Editing a minibinder against a PemK/MazF toxin

The target is a bacterial PemK/MazF family toxin from a type II toxin-antitoxin system.

Target sequence: MRRGKVWWVDFPEPARRRPAVVLTRDSACDVRSSLAVGPVTGTIRSIPVEVPLGPEQGLSVECVANLDDILTVPKKYFDERITVLSAVVMEQVEKVIALAVDIRID

Starting binder sequence: SREFRRPYDALARHLLGFFPDDPEIRAALERLRREETLEALEAVVAVMRRRGVNLSGPEIRGDYERLRRLIEERRRAQ

Modelled complex:
Amino acid sequence: MRRGKVWWVDFPEPARRRPAVVLTRDSACDVRSSLAVGPVTGTIRSIPVEVPLGPEQGLSVECVANLDDILTVPKKYFDERITVLSAVVMEQVEKVIALAVDIRID
Amino acid sequence: SREFRRPYDALARHLLGFFPDDPEIRAALERLRREETLEALEAVVAVMRRRGVNLSGPEIRGDYERLRRLIEERRRAQ
């Protein structure tokens, strides 16, 4: 389990199987029982808190990571790994998270 | 049938995972579940294309091809 991996996650409430990208730092991933994730959706709103993802990232759907809806999910609900996002894409994710929580990092 | 249901459920779970509240995807999937015909499968494909779903993706291609094969085999057996 590592930061930047995209997984199918069996969310319990409401019960839905949704793709999500792991945001928890690597040093915590092995020792924590729950991880922070950014949900991934094919419903694209084209707003600043979304990061575009698609076939270039190994996903079958043109979609977005929604960084305005970060969730903490127990590791037992992680079902199947889809892909791993590159460092370049994760840098964009990091900038968008800062935007979503109103932190300046420039 | 059970042979059809497994690849159908896999495809439906994949599409509804990315598009949980999409009525057009839901309607096309329901038609495919009910009819199990090439026409219903192609309706799902048409919606997938409009939504930017890549049929060549490894998660989808296998289930799509299996559904297509099962439909064609049943037609030949009639």
């Amino acid at each position: 389990m590592r930061r930047g991996k995209v997984w199918w996650v069996d969310f319990p409430e409401p019960a839905r199987r949704r793709p999500a990208v792991v945001l928890t730092r690597d040093s915590a991933c092995d020792v924590r029982s729950s991880l922070a994730v950014g949900p991934v959706t094919g419903t694209i709103r084209s707003i600043p808190v979304e990061v575009p993802l698609g076939p270039e990232q190994g996903l079958s759907v043109e979609c977005v990571a929604n960084l305005d809806d970060i969730l903490t999910v127990p590791k037992k609900y992680f079902d199947e790994r889809i892909t791993v996002l590159s460092a370049v894409v994760m840098e964009q994710v990091e900038k968008v998270i800062a935007l979503a929580v109103d932190i300046r990092i420039d | 049938s059970r042979e059809f249901r497994r690849p159908y459920d896999a495809l439906a779970r994949h599409l509804l995972g990315f598009f949980p509240d999409d009525p057009e995807i839901r309607a096309a999937l329901e038609r495919l579940r009910r009819e199990e015909t090439l026409e219903a499968l192609e309706a799902v494909v048409a919606v997938m294309r409009r939504r930017g779903v890549n049929l060549s993706g490894p998660e989808i291609r296998g289930d799509y091809e299996r559904l297509r094969r099962l439909i064609e085999e049943r037609r030949r057996a009639q």

All structures and effects of edits described here come from computer prediction, not from measurement.

What does F19->L do in the loop after the binder's first helix? It is predicted to weaken binding relative to the starting design, the first incumbent. F19 rests against target G42 and V61, and with leucine the binder cannot be placed reliably, suggesting that hydrophobicity alone does not replace the ring.

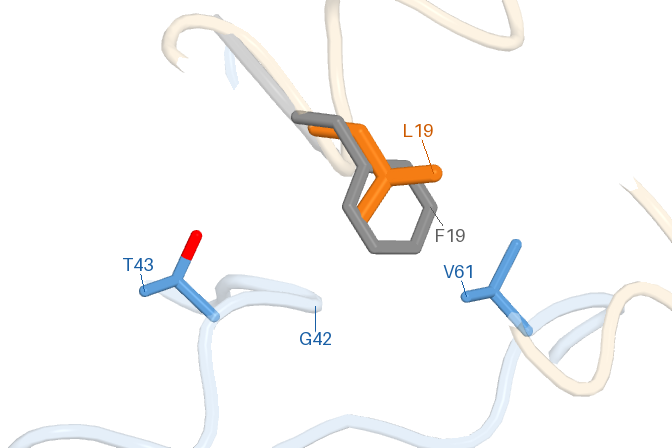
F19->L near target G42, T43 and V61, with the old side chain gray, the new one orange and target residues blue. Here and below, any dashes link polar atoms that lie close in one sampled model; the description keeps to bonds found in a majority of the models.

How does F18->L fare next door, in helix 1? It comes out far behind in the prediction. F18 nestles among target W8, P19, V40, V61 and C63, while its backbone hydrogen-bonds to target T41 and G42. The variant has no dependable pose, probably because leucine fills this largely hydrophobic pocket poorly.

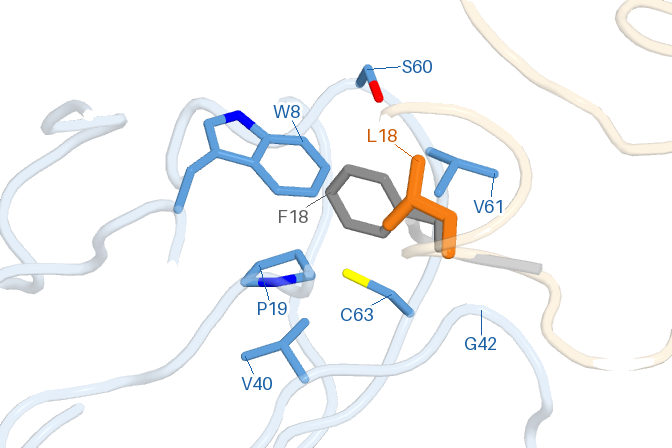
F18->L among target W8, P19, V40, V61 and C63.

What about F19->H/E59->I? The pair is predicted to weaken binding greatly. Histidine puts a more polar ring where F19 met target V61, and isoleucine replaces a helix 4 glutamate that only grazed target W8, S60 and I82. The resulting pose is uncertain, and the two effects cannot be separated.

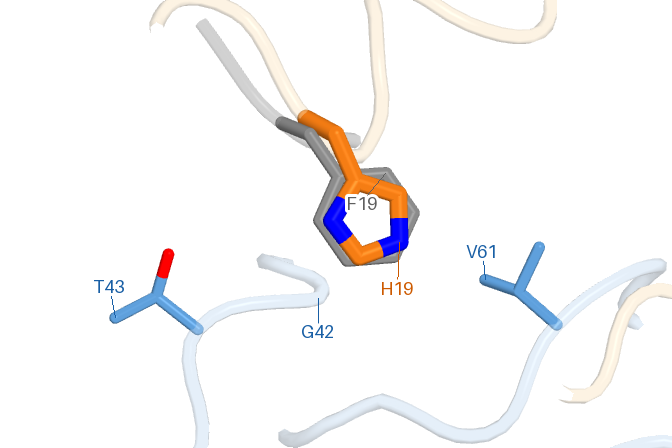
F19->H beside target G42, T43 and V61.

Where do the loop edits D21->L/N54->A leave the design? They put it behind in the prediction. Leucine gives up the salt bridge from D21 to target R16. Alanine keeps the backbone hydrogen bond to target S60 but loses the packing against it, so either loss could matter.

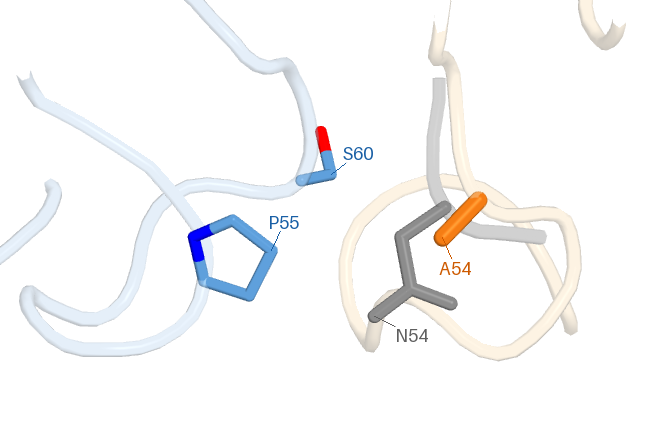
N54->A near target P55 and S60.

What follows from G52->Y/I60->L, in a loop and helix 4 respectively? Predicted binding is much weaker, with no clear placement. G52 shared a backbone hydrogen bond with target E62, whereas binder I60 only brushed target S60. Tyrosine may not suit a loop shaped around glycine, though its effect is not isolated.

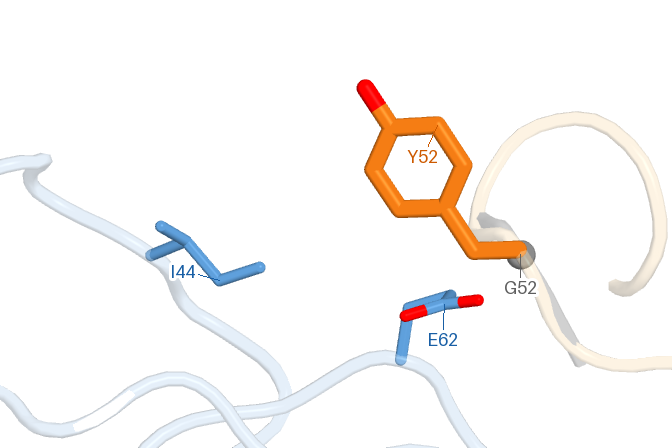
G52->Y, laid onto the earlier design's pose, near target I44 and E62.

How does F19->I compare with the incumbent? It comes out behind in the prediction. As with leucine, no reliable pose replaces the original fit against target G42 and V61, which seems to suit a flat ring better than a branched chain.

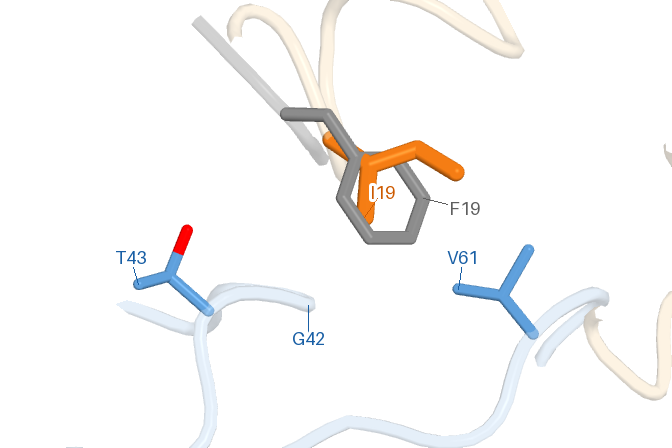
F19->I beside target G42, T43 and V61.

What happens with the loop edits P20->D/N54->V? They are predicted to strengthen binding, and both enter the incumbent. Where proline lay against target R16 and R18, aspartate forms a salt bridge with R16, and binder D21 loses its own. Valine retains both the backbone bond and the packing at target S60, while binder F18 loses contact with target V40. A better-placed negative charge may help, but so may valine.

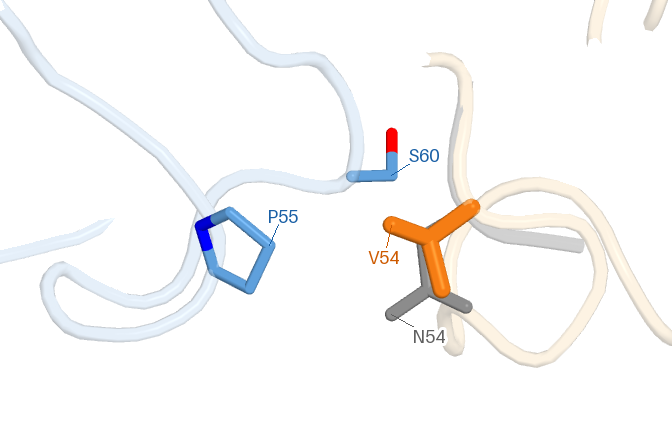
N54->V near target P55 and S60.

What does H14->D do in helix 1? It falls far behind in the prediction, leaving the pose unresolved. H14 lay against target W8 and hydrogen-bonded to target S60, two jobs that a short, charged aspartate is unlikely to do at once.

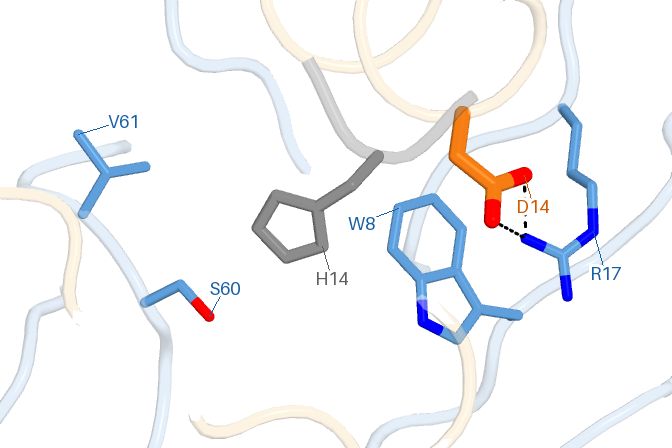
H14->D with target W8, R17, S60 and V61.

And G17->I/F18->M, further along that helix? This variant is predicted to weaken binding sharply and has no trustworthy pose. Isoleucine adds bulk where glycine just skimmed target W8, R17, R18 and P19, while methionine removes the ring from the pocket. Crowding, poorer filling or both could be responsible.

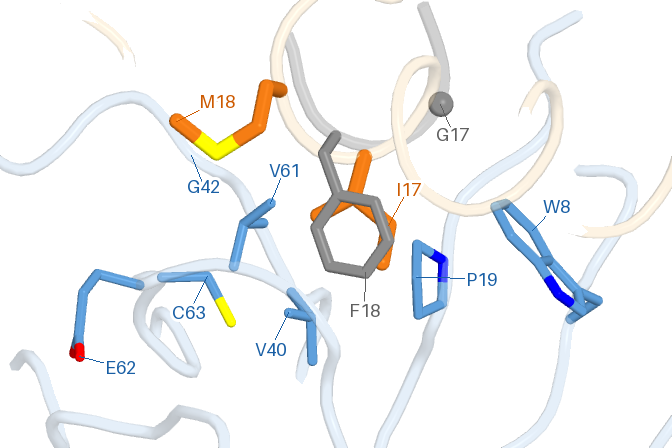
G17->I/F18->M near target W8, P19, V61 and C63.

What comes of G57->H, in the loop before helix 4? It comes out far ahead in the prediction and is carried forward. Glycine scarcely reached target S60, but histidine lies against it and hydrogen-bonds to the backbone of target G58. A ring offering both packing and a polar bond plausibly suits this target loop.

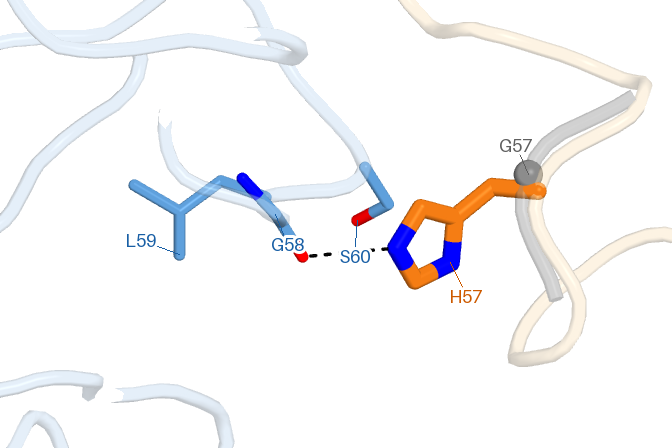
G57->H beside target G58, L59 and S60.

How does F19->L/I60->T fare against this incumbent? It is predicted to weaken binding considerably. Leucine leaves target G42 and V61 for a glancing contact with T43, and threonine loses the light touch on target S60. The disturbance spreads: binder H14 stops packing against target W8, and binder G52 and H57 lose their hydrogen bonds to target E62 and G58. A new salt bridge from D20 to target R18 apparently cannot compensate.

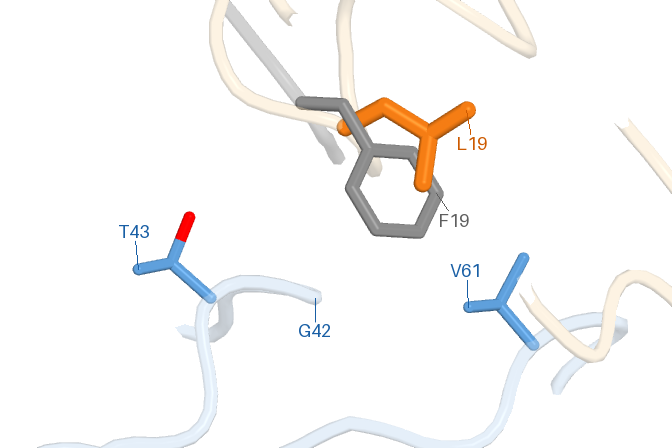
F19->L with target G42, T43 and V61.

What is the effect of F19->H/E59->Q? The variant lands far behind in the prediction. Histidine still meets target G42 but not V61, while glutamine, like glutamate, stays at the fringe near target W8 and I82. The lost hydrophobic contact is a likely cause, though unproven.

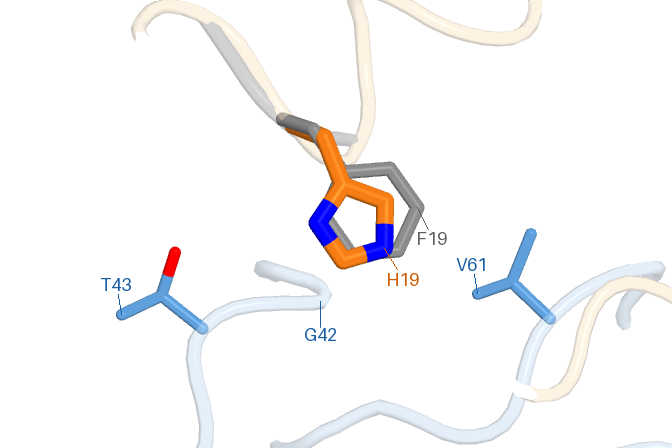
F19->H near target G42, T43 and V61.

What does the charge reversal R75->E do, late in helix 4? It comes out about level in the prediction, and the incumbent stays. Neither side chain keeps contact with the target, which probably explains the indifference.

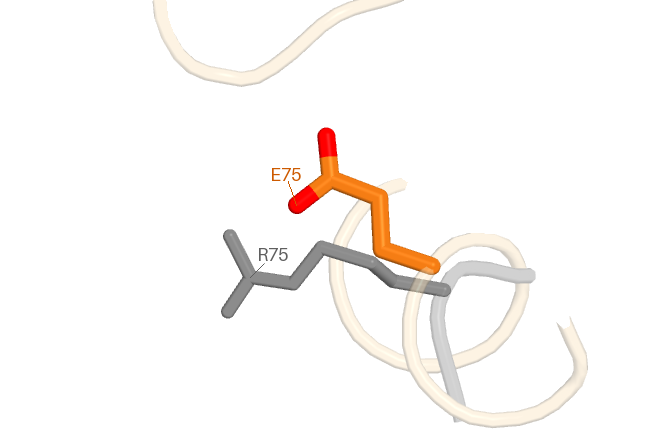
R75->E, with no target residue close enough to draw.

What about G52->L/E59->D? These edits are predicted to weaken binding markedly. The backbone bond from position 52 to target E62 disappears, and neither new residue holds a contact. The binder shifts, gaining contacts with target A15, R17 and T41, but losing the H14 hydrogen bond to target S60 and the packing of F18 and F19 against target W8 and V61, respectively.

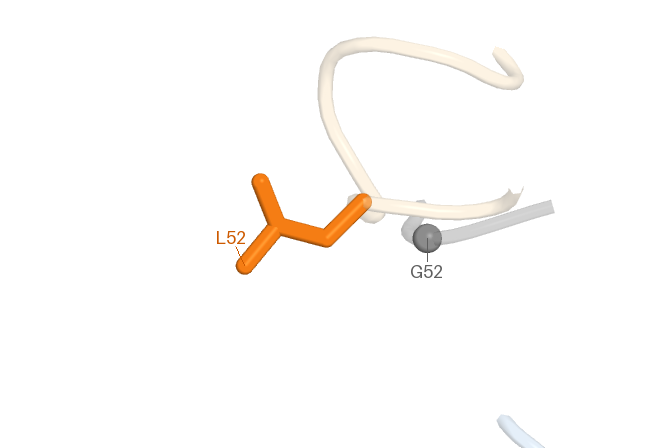
G52->L, with the old binder laid onto the new pose and no target residue close enough to draw.

Where does P7->A/E59->T stand? It comes out ahead in the prediction and becomes the incumbent. The contacts do not explain why: neither new residue steadily touches the target, and binder V53 loses its packing against target V61. Removing proline might steady helix 1, but neither edit is tested alone.

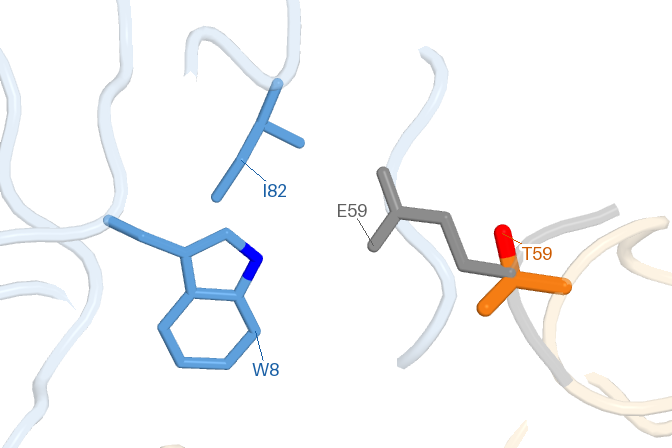
E59->T near target W8 and I82.

How does F18->M/G52->A turn out? It trails far behind in the prediction. Methionine still reaches target W8, P19 and C63, but loses V61 and the backbone bond to T41. Alanine loses the bond to target E62, and binder D20 trades target R16 for R18, T41 and T43. Partly filling the pocket may not suffice, or the altered loop may be responsible.

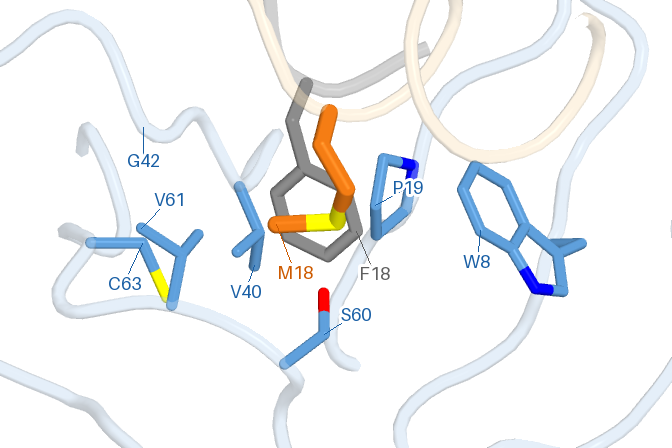
F18->M among target W8, P19, V61 and C63.

And what of F19->M/G52->A? It is predicted to weaken binding greatly. Methionine exchanges packing against target G42 and V61 for a backbone bond to T43, and alanine makes no lasting contact. The pose shifts, giving binder R13 a salt bridge with target D10 while parting H14 from target S60 and F18 from target W8. Either edit could be unseating the binder.

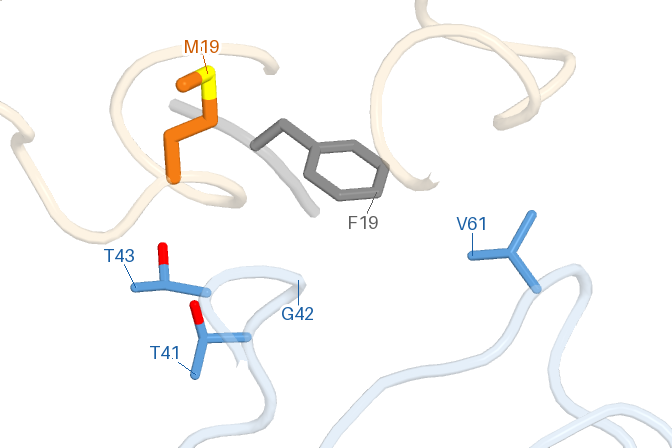
F19->M beside target T41, G42, T43 and V61.

Which design is best overall? The one carrying P7->A/P20->D/N54->V/G57->H/E59->T comes out far ahead of the start in the prediction, with a confidently modelled interface.

Final binder sequence: SREFRRAYDALARHLLGFFDDDPEIRAALERLRREETLEALEAVVAVMRRRGVVLSHPTIRGDYERLRRLIEERRRAQ

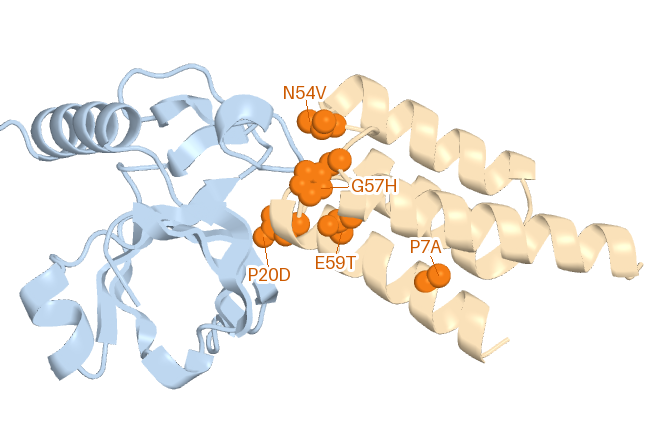
The final complex, with the target pale blue, the binder pale orange and side chains that differ from the start as orange spheres.

What does this target want from a binder? The predictions favor phenylalanine at binder position 18, in the pocket of target W8, P19, V61 and C63, and at 19, against target G42 and V61. They favor histidines at 14 and 57, each combining packing with a hydrogen bond around target S60. Aspartate at 20, facing target R16, and valine at 54, against target P55 and S60, are favored as a pair.

The predictions argue against replacing either phenylalanine with the aliphatic or polar side chains tried, and against aspartate at 14. They also favor keeping glycine at 52, with its backbone bond to target E62: every variant that changes it falls far behind, although each carries a second edit.